# Designing a minibinder against a bacterial glyoxalase-family protein

We begin with an arginine, a long, positively charged side chain on one of the target's helices. It shares our site with a second helix bearing leucine, alanine and histidine, and with nearby loops and strands. The target is a bacterial glyoxalase/bleomycin resistance protein/dioxygenase, and the binder has 73 residues.

Target sequence: MSIESASLTVVTNHLPQTRLFYEAHFGAYSVFDCAWYVVLRFKSSSGQEICLIEPQSGMNVFAGGAFLNLQVKDVDQLHARLSAAGLSPVVPLEDHPWGDRGFGVLDPAGLIVYCYQSIAPAAEFQKYFIINP

Starting binder: GEKSFYEINISFLKALKAESEKISSEELRAELKSNFKFAKEESADDEEEKKELKKIKRYLKKEFPDLYEEVVQ

Modelled complex:
Amino acid sequence: MSIESASLTVVTNHLPQTRLFYEAHFGAYSVFDCAWYVVLRFKSSSGQEICLIEPQSGMNVFAGGAFLNLQVKDVDQLHARLSAAGLSPVVPLEDHPWGDRGFGVLDPAGLIVYCYQSIAPAAEFQKYFIINP
Amino acid sequence: GEKSFYEINISFLKALKAESEKISSEELRAELKSNFKFAKEESADDEEEKKELKKIKRYLKKEFPDLYEEVVQ
């Protein structure tokens, strides 16, 4: 049996602010909302999702150590828009030798959202790609 | 099964309106501006979404009249 989809759930004390962050800045929309658990879907060809939950018994609040990676059509345009909205990147916008141009912002739950476009990797990184066309 | 461009943007505006008393006026303004800029960028290459953007602007003007001109400029 193959996996049909995957998503992460972030446990946060800031659920209302975090949902609005994705809706305002990335065009996400709710597909489930019972106030303490929200599933957000990005407008994309695959319908990728992020889920937000208020702390339940036995759950720890998210404390970092993860990134959400968002591949976008125009990373420079997105960077400019988010900067104008007052979001300061925690990862500056740069080209990276492993093959992306991107920046990271912090969501209200403390999750880093890394936004990027693919670029050609530097020659020394080409050998690390396992599936090359 | 997918929500349309119009439905997505209206759903956001309704959610933001419902939360508007819990957030600062600066945050409200920033989120409206960012969402509108996103909607404008997303619709740039799609004629049906451009038509829907006009409907979104009418809703925005009705529900956030004091911020409308700043948001859509």

All structures and binding effects here are computed, and only experiments could confirm them. We compare each variant with the current lead and carry its edits forward only if it ranks higher. Edited positions always belong to the binder.

1. E to L at position 31, in the binder's second helix, is predicted to improve binding greatly. The starting design cannot be placed reliably on the target, whereas this variant settles with L31 against target A24. An alanine offers nothing to balance a glutamate's charge, so leucine is probably the more comfortable neighbor. This becomes the current lead.

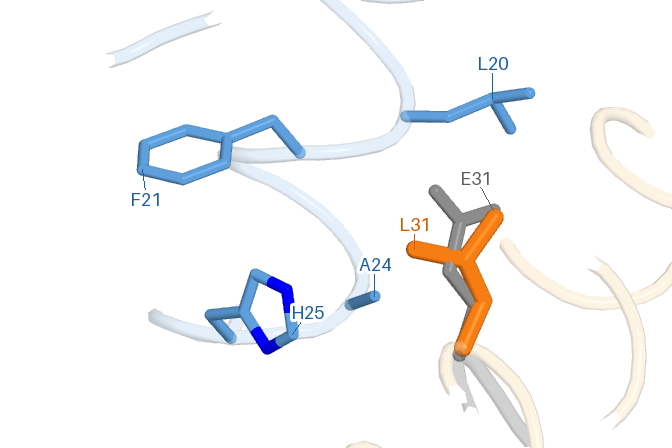
E to L at position 31, with the old side chain gray, the new one orange, and target L20, F21, A24 and H25 blue. Dashes in these pictures mark polar contacts in a single prediction; the discussion ignores those that don't recur across predictions.

2. S to E at position 34 and F to R at position 38 are together predicted to be harmful. Both lie in the second helix. S34 hydrogen bonds to target H25 and R81; glutamate keeps the H25 bond and forms a salt bridge with R81. F38 rests against target F26, G27 and R81; arginine gains hydrogen bonds to the target backbone but brings positive charge close to R81. Repulsion may contribute, although we cannot separate the edits.

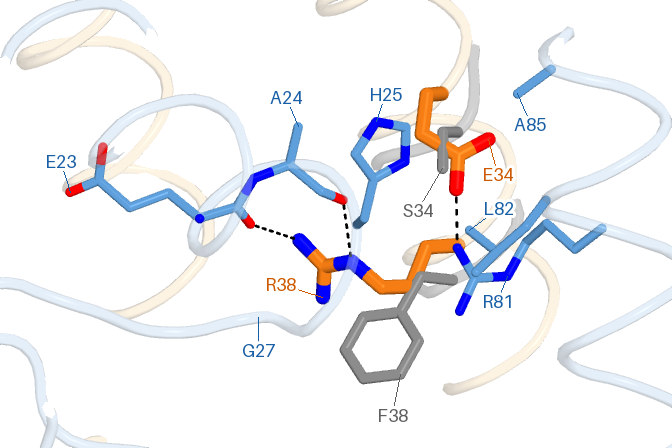
S to E at position 34 and F to R at position 38, near target A24, H25 and R81.

3. F to V at position 38 is predicted to impair binding. Where the ring lies against target F26, G27 and R81, valine only grazes the surface, and several contacts elsewhere disappear. It is probably too short to fill this space.

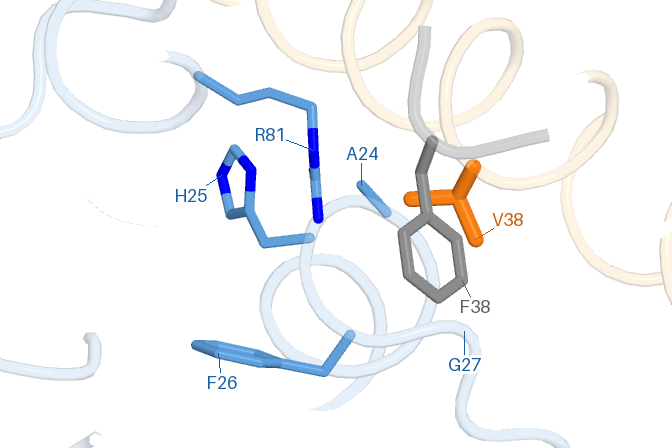
F to V at position 38, beside target F26, G27 and R81.

4. Now take F to Y at position 38 with E to D at position 49, a pair predicted to be harmful. Tyrosine keeps the ring's partners, but in the third helix the shorter aspartate loses the salt bridge to target K43. That lost reach is a plausible cause, though this variant alone cannot establish it.

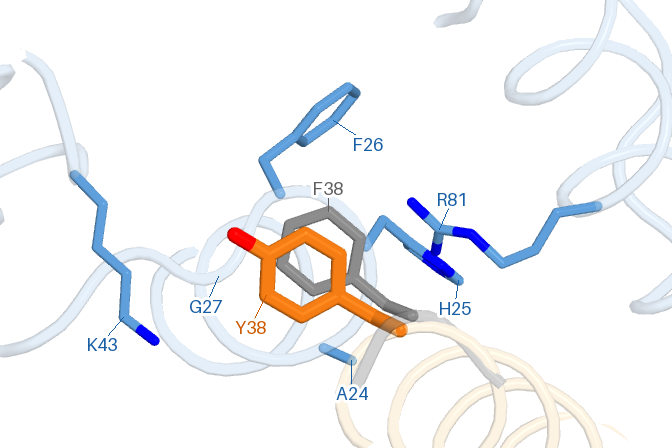
F to Y at position 38, with target F26, G27, K43 and R81.

5. K to L at position 3, combined with F to E at position 38, is predicted to impair binding severely. In the current lead, loop residue K3 touches target Y29 and F38 covers target F26 and G27. The variant has no reliable placement, so we can only suspect the cost of burying a charge where the ring sat.

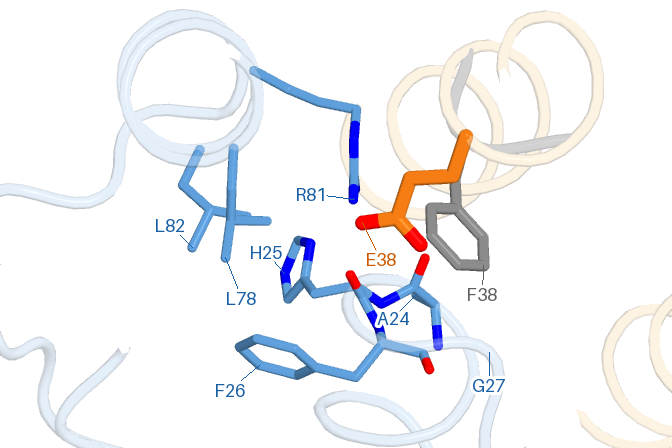
F to E at position 38, overlaid on the current lead's pose beside target F26, G27 and R81.

6. K to W at position 37 is predicted to be very harmful. The lysine, on the second helix, lies alongside target R81; with tryptophan, no dependable bound arrangement emerges. A broad, rigid ring may not fit where a flexible chain does.

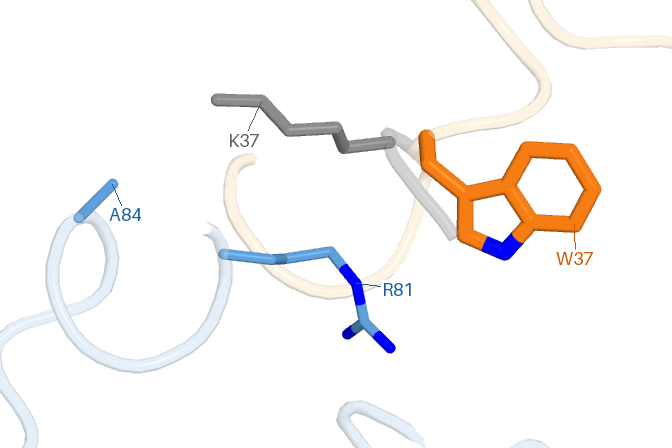
K to W at position 37, overlaid on the current lead's pose near target R81 and A84.

7. With I to R at position 8 and E to R at position 41, the prediction is sharply impaired binding. I8, on the first helix, contacts target Y29, while E41, on the second, meets target Q77 and forms a salt bridge with R81. The variant's placement is uncertain. Reversing the charge opposite R81 could be costly, as could replacing a hydrophobic contact.

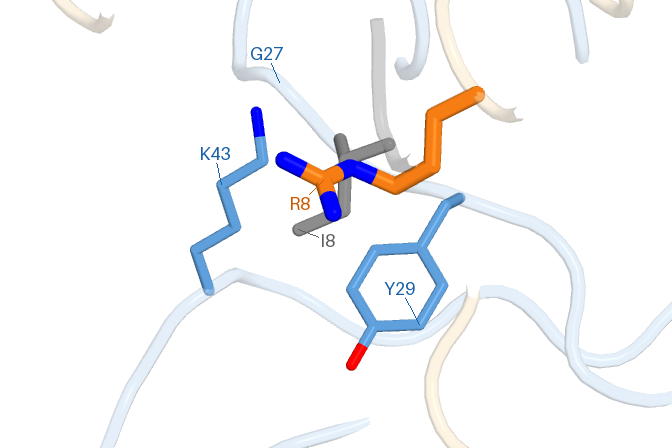
I to R at position 8, near target G27, Y29 and K43.

8. A to R at position 15 and A to G at position 30 are jointly predicted to be helpful. A15, on the first helix, scarcely reaches the target. Arginine extends along target R19 and L20 and forms salt bridges with E23 and D33, which plausibly outweigh the like charge of R19. Position 30 stays marginal, so arginine seems the likelier contributor. Both edits enter the current lead.

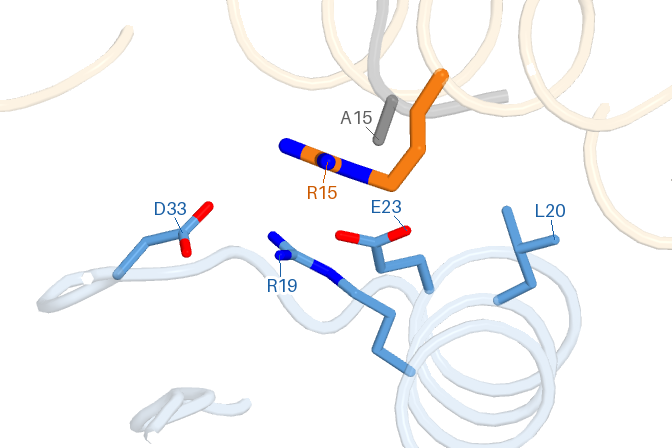
A to R at position 15, among target R19, L20, E23 and D33.

9. N to R at position 35 plus E to N at position 42, both in the second helix, is predicted to impair binding. Arginine keeps the contact with target A24 and adds hydrogen bonding to the target backbone, while position 42 loses a glancing contact with target K43. These contacts do not explain the decline.

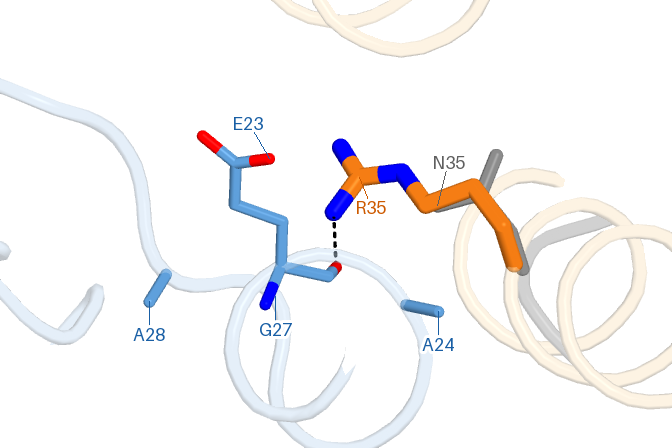
N to R at position 35, beside target E23, A24 and G27.

10. E to L at position 19 is predicted to be harmful. The glutamate, on the first helix, leans against target L20; leucine meets target P16 instead. The exchange may be a poor one, but contacts shift elsewhere too, leaving the cause unclear.

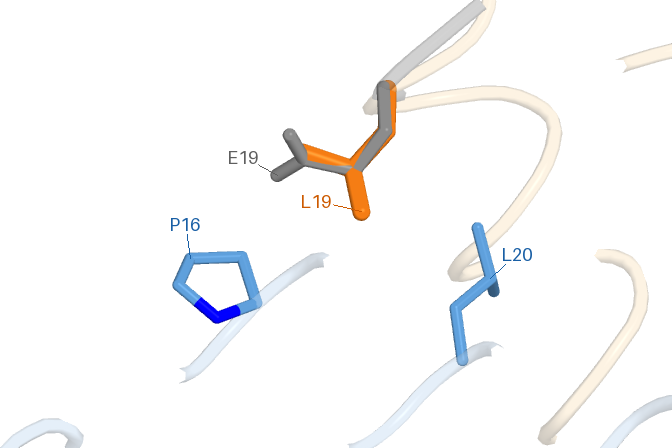
E to L at position 19, with target P16 and L20.

11. For S to N at position 34, we get a large predicted impairment. Serine fits against target H25 and hydrogen bonds to both H25 and R81. Asparagine is also polar, yet the binder no longer finds a convincing position. Perhaps the space suits only a small side chain.

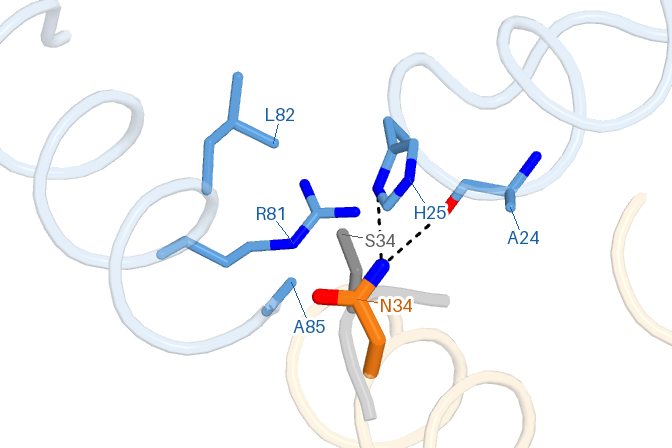
S to N at position 34, near target H25, R81 and L82.

12. K to Y at position 33 and E to W at position 42 are predicted to be harmless, with no clear gain. Both positions previously made little or no contact. Tyrosine now meets target A84 and A85, and tryptophan meets target Y29 and K43, but binder S34 loses its hydrogen bonds to R81. Gains and losses may cancel, and neither edit is kept.

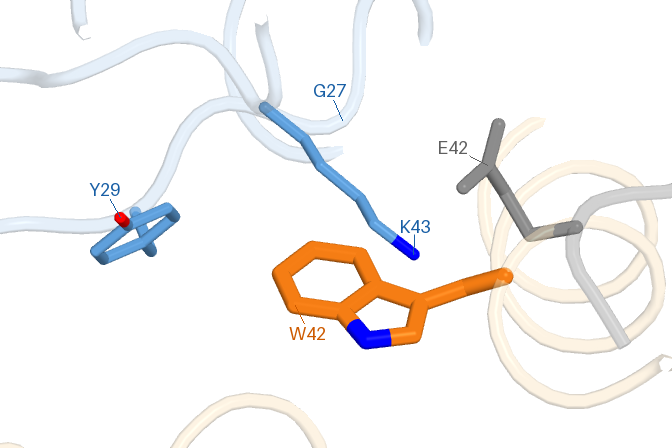
E to W at position 42, beside target G27, Y29 and K43.

13. K to P at position 3 is predicted to improve binding. In the current lead this lysine only brushes target S30, whereas proline sits against target Y29. Proline rings often pair well with aromatic faces, and this one may also steady the loop. We carry it forward.

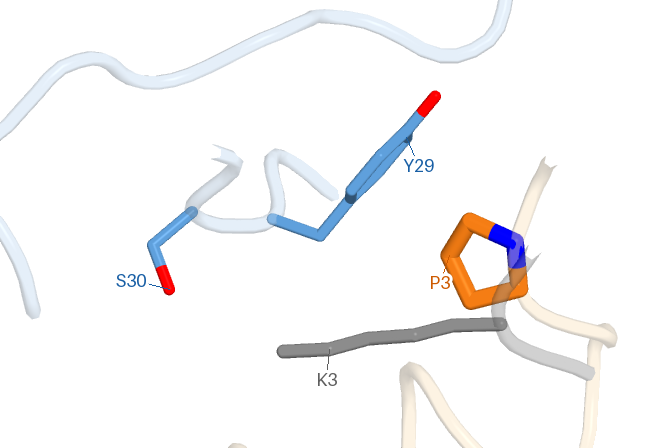
K to P at position 3, with target Y29 and S30.

14. F to Y at position 38, this time alone, is predicted to leave binding about the same. The ring still covers target F26 and G27, though its contact with R81 lapses. This points toward the position 49 edit as the problem in variant 4, albeit in a different background. Phenylalanine stays.

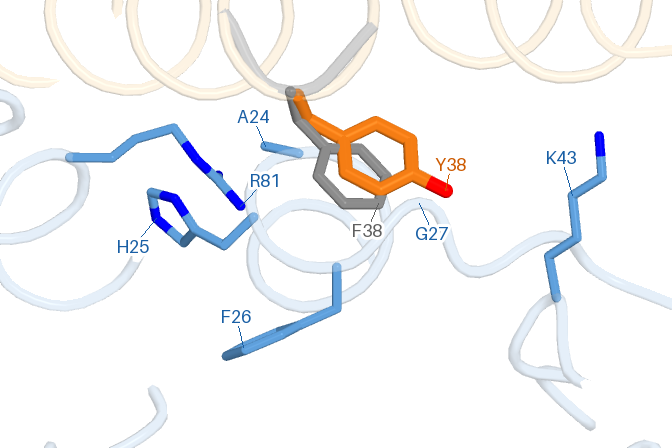
F to Y at position 38, near target F26, G27 and R81.

15. F to E at position 38, on its own, is predicted to be harmful. Glutamate still touches target R81 and gains a salt bridge with target K43, but leaves F26 and G27. Apparently the charge pair cannot replace the aromatic packing.

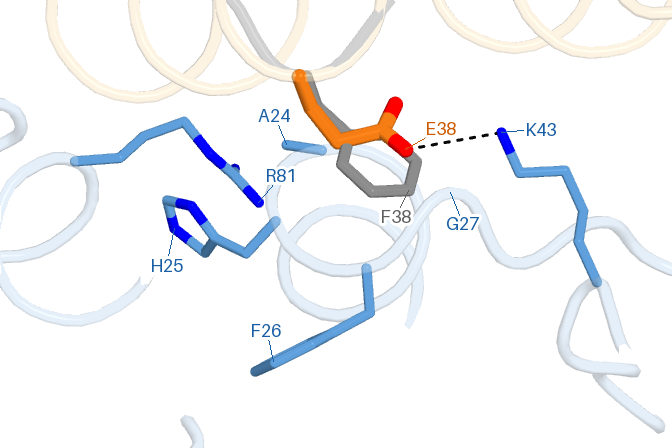
F to E at position 38, among target F26, G27, K43 and R81.

16. R to A at position 15, together with N to H at position 35, is predicted to impair binding. Alanine gives up the salt bridges to target E23 and D33 and hardly reaches L20, while histidine preserves the contact with target A24. Losing arginine is the likelier explanation, consistent with variant 8, though neither variant isolates it.

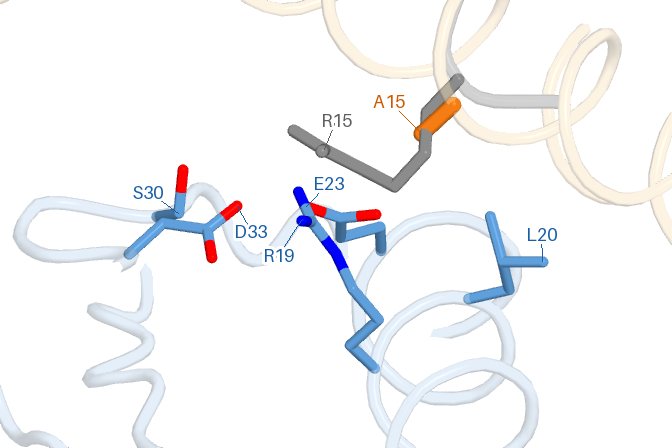
R to A at position 15, near target R19, L20, E23 and D33.

17. E to S at position 27 is predicted to be harmless. Neither side chain at this second-helix position makes lasting contact with the target, which probably explains the indifference. The current lead stands.

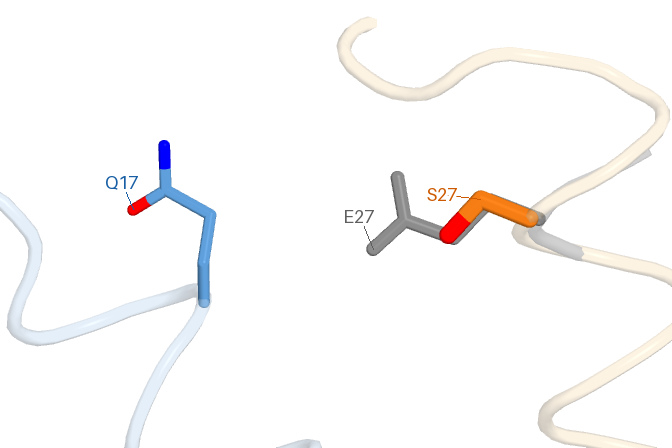
E to S at position 27, with target Q17.

18. S to E at position 34 with K to R at position 55 is predicted to be strongly harmful. Glutamate again trades serine's hydrogen bonds to target R81 for a salt bridge, and binder L16 and E19 both lose target L20. Position 55, in the third helix, stays clear of the target either way, so we might infer that extra bulk at 34 disturbs the fit.

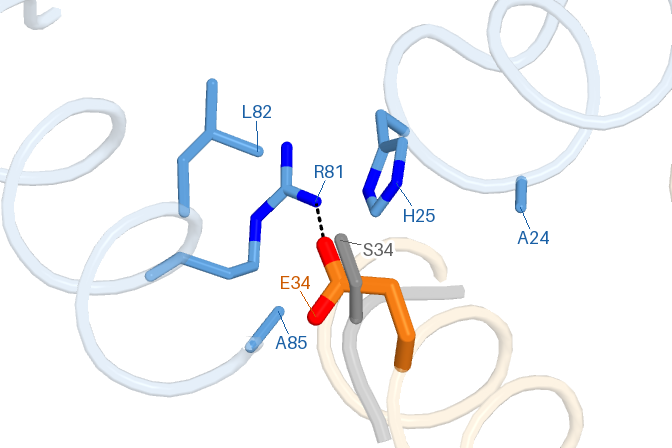
S to E at position 34, beside target H25, R81 and L82.

19. E to G at position 2 makes no appreciable difference to predicted binding. This loop glutamate only skims target Y29 and R41, so glycine presumably sacrifices little by losing touch. The edit is not kept.

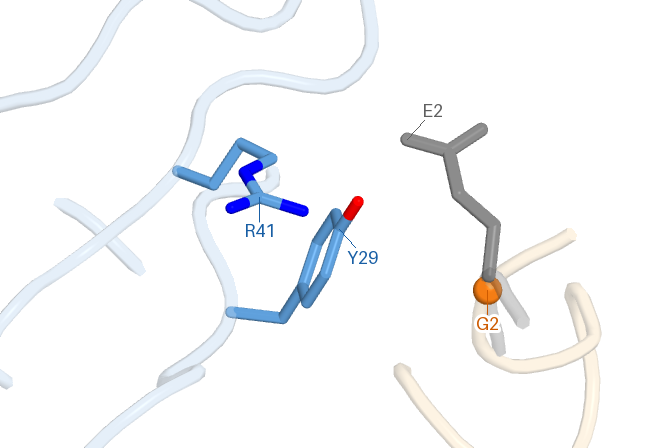
E to G at position 2, near target Y29 and R41.

The best design overall is variant 13, which carries L31, R15, G30 and P3 and is predicted to bind far better than the start.

Final binder: GEPSFYEINISFLKRLKAESEKISSEELRGLLKSNFKFAKEESADDEEEKKELKKIKRYLKKEFPDLYEEVVQ

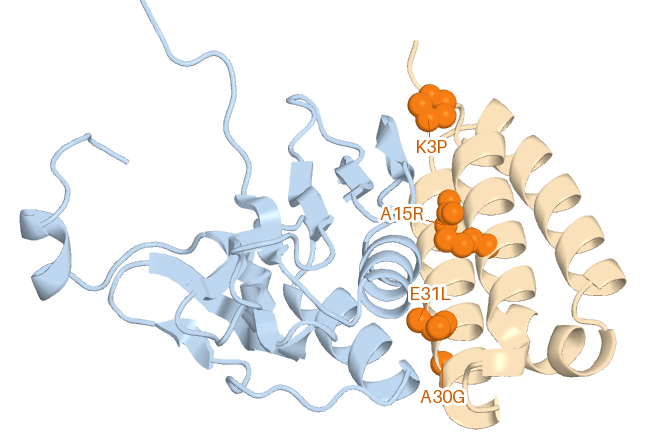
The final complex, with the target pale blue, the binder pale orange, and side chains that differ from the start as orange spheres.

So what does this target want? On the binder's second helix, the predictions favor a hydrophobic leucine at 31 against target A24, a small serine at 34 bonding to target H25 and R81, and an aromatic ring at 38 over target F26 and G27. Around target R81, they favor keeping a flexible lysine at 37 and probably a glutamate at 41.

Elsewhere, proline at 3 joins binder I8 against target Y29, and binder F12, L16 and E19 cover target L20. Long charged side chains also appear favored, arginine at 15 for target E23 and D33 and glutamate at 49 for target K43, although that evidence comes from paired edits.

The predictions discourage enlarging position 34, putting a small or charged residue at 38, and using tryptophan at 37 or leucine at 19. Above all, they favor preserving the close fit at the center of the interface over trading it for a new salt bridge.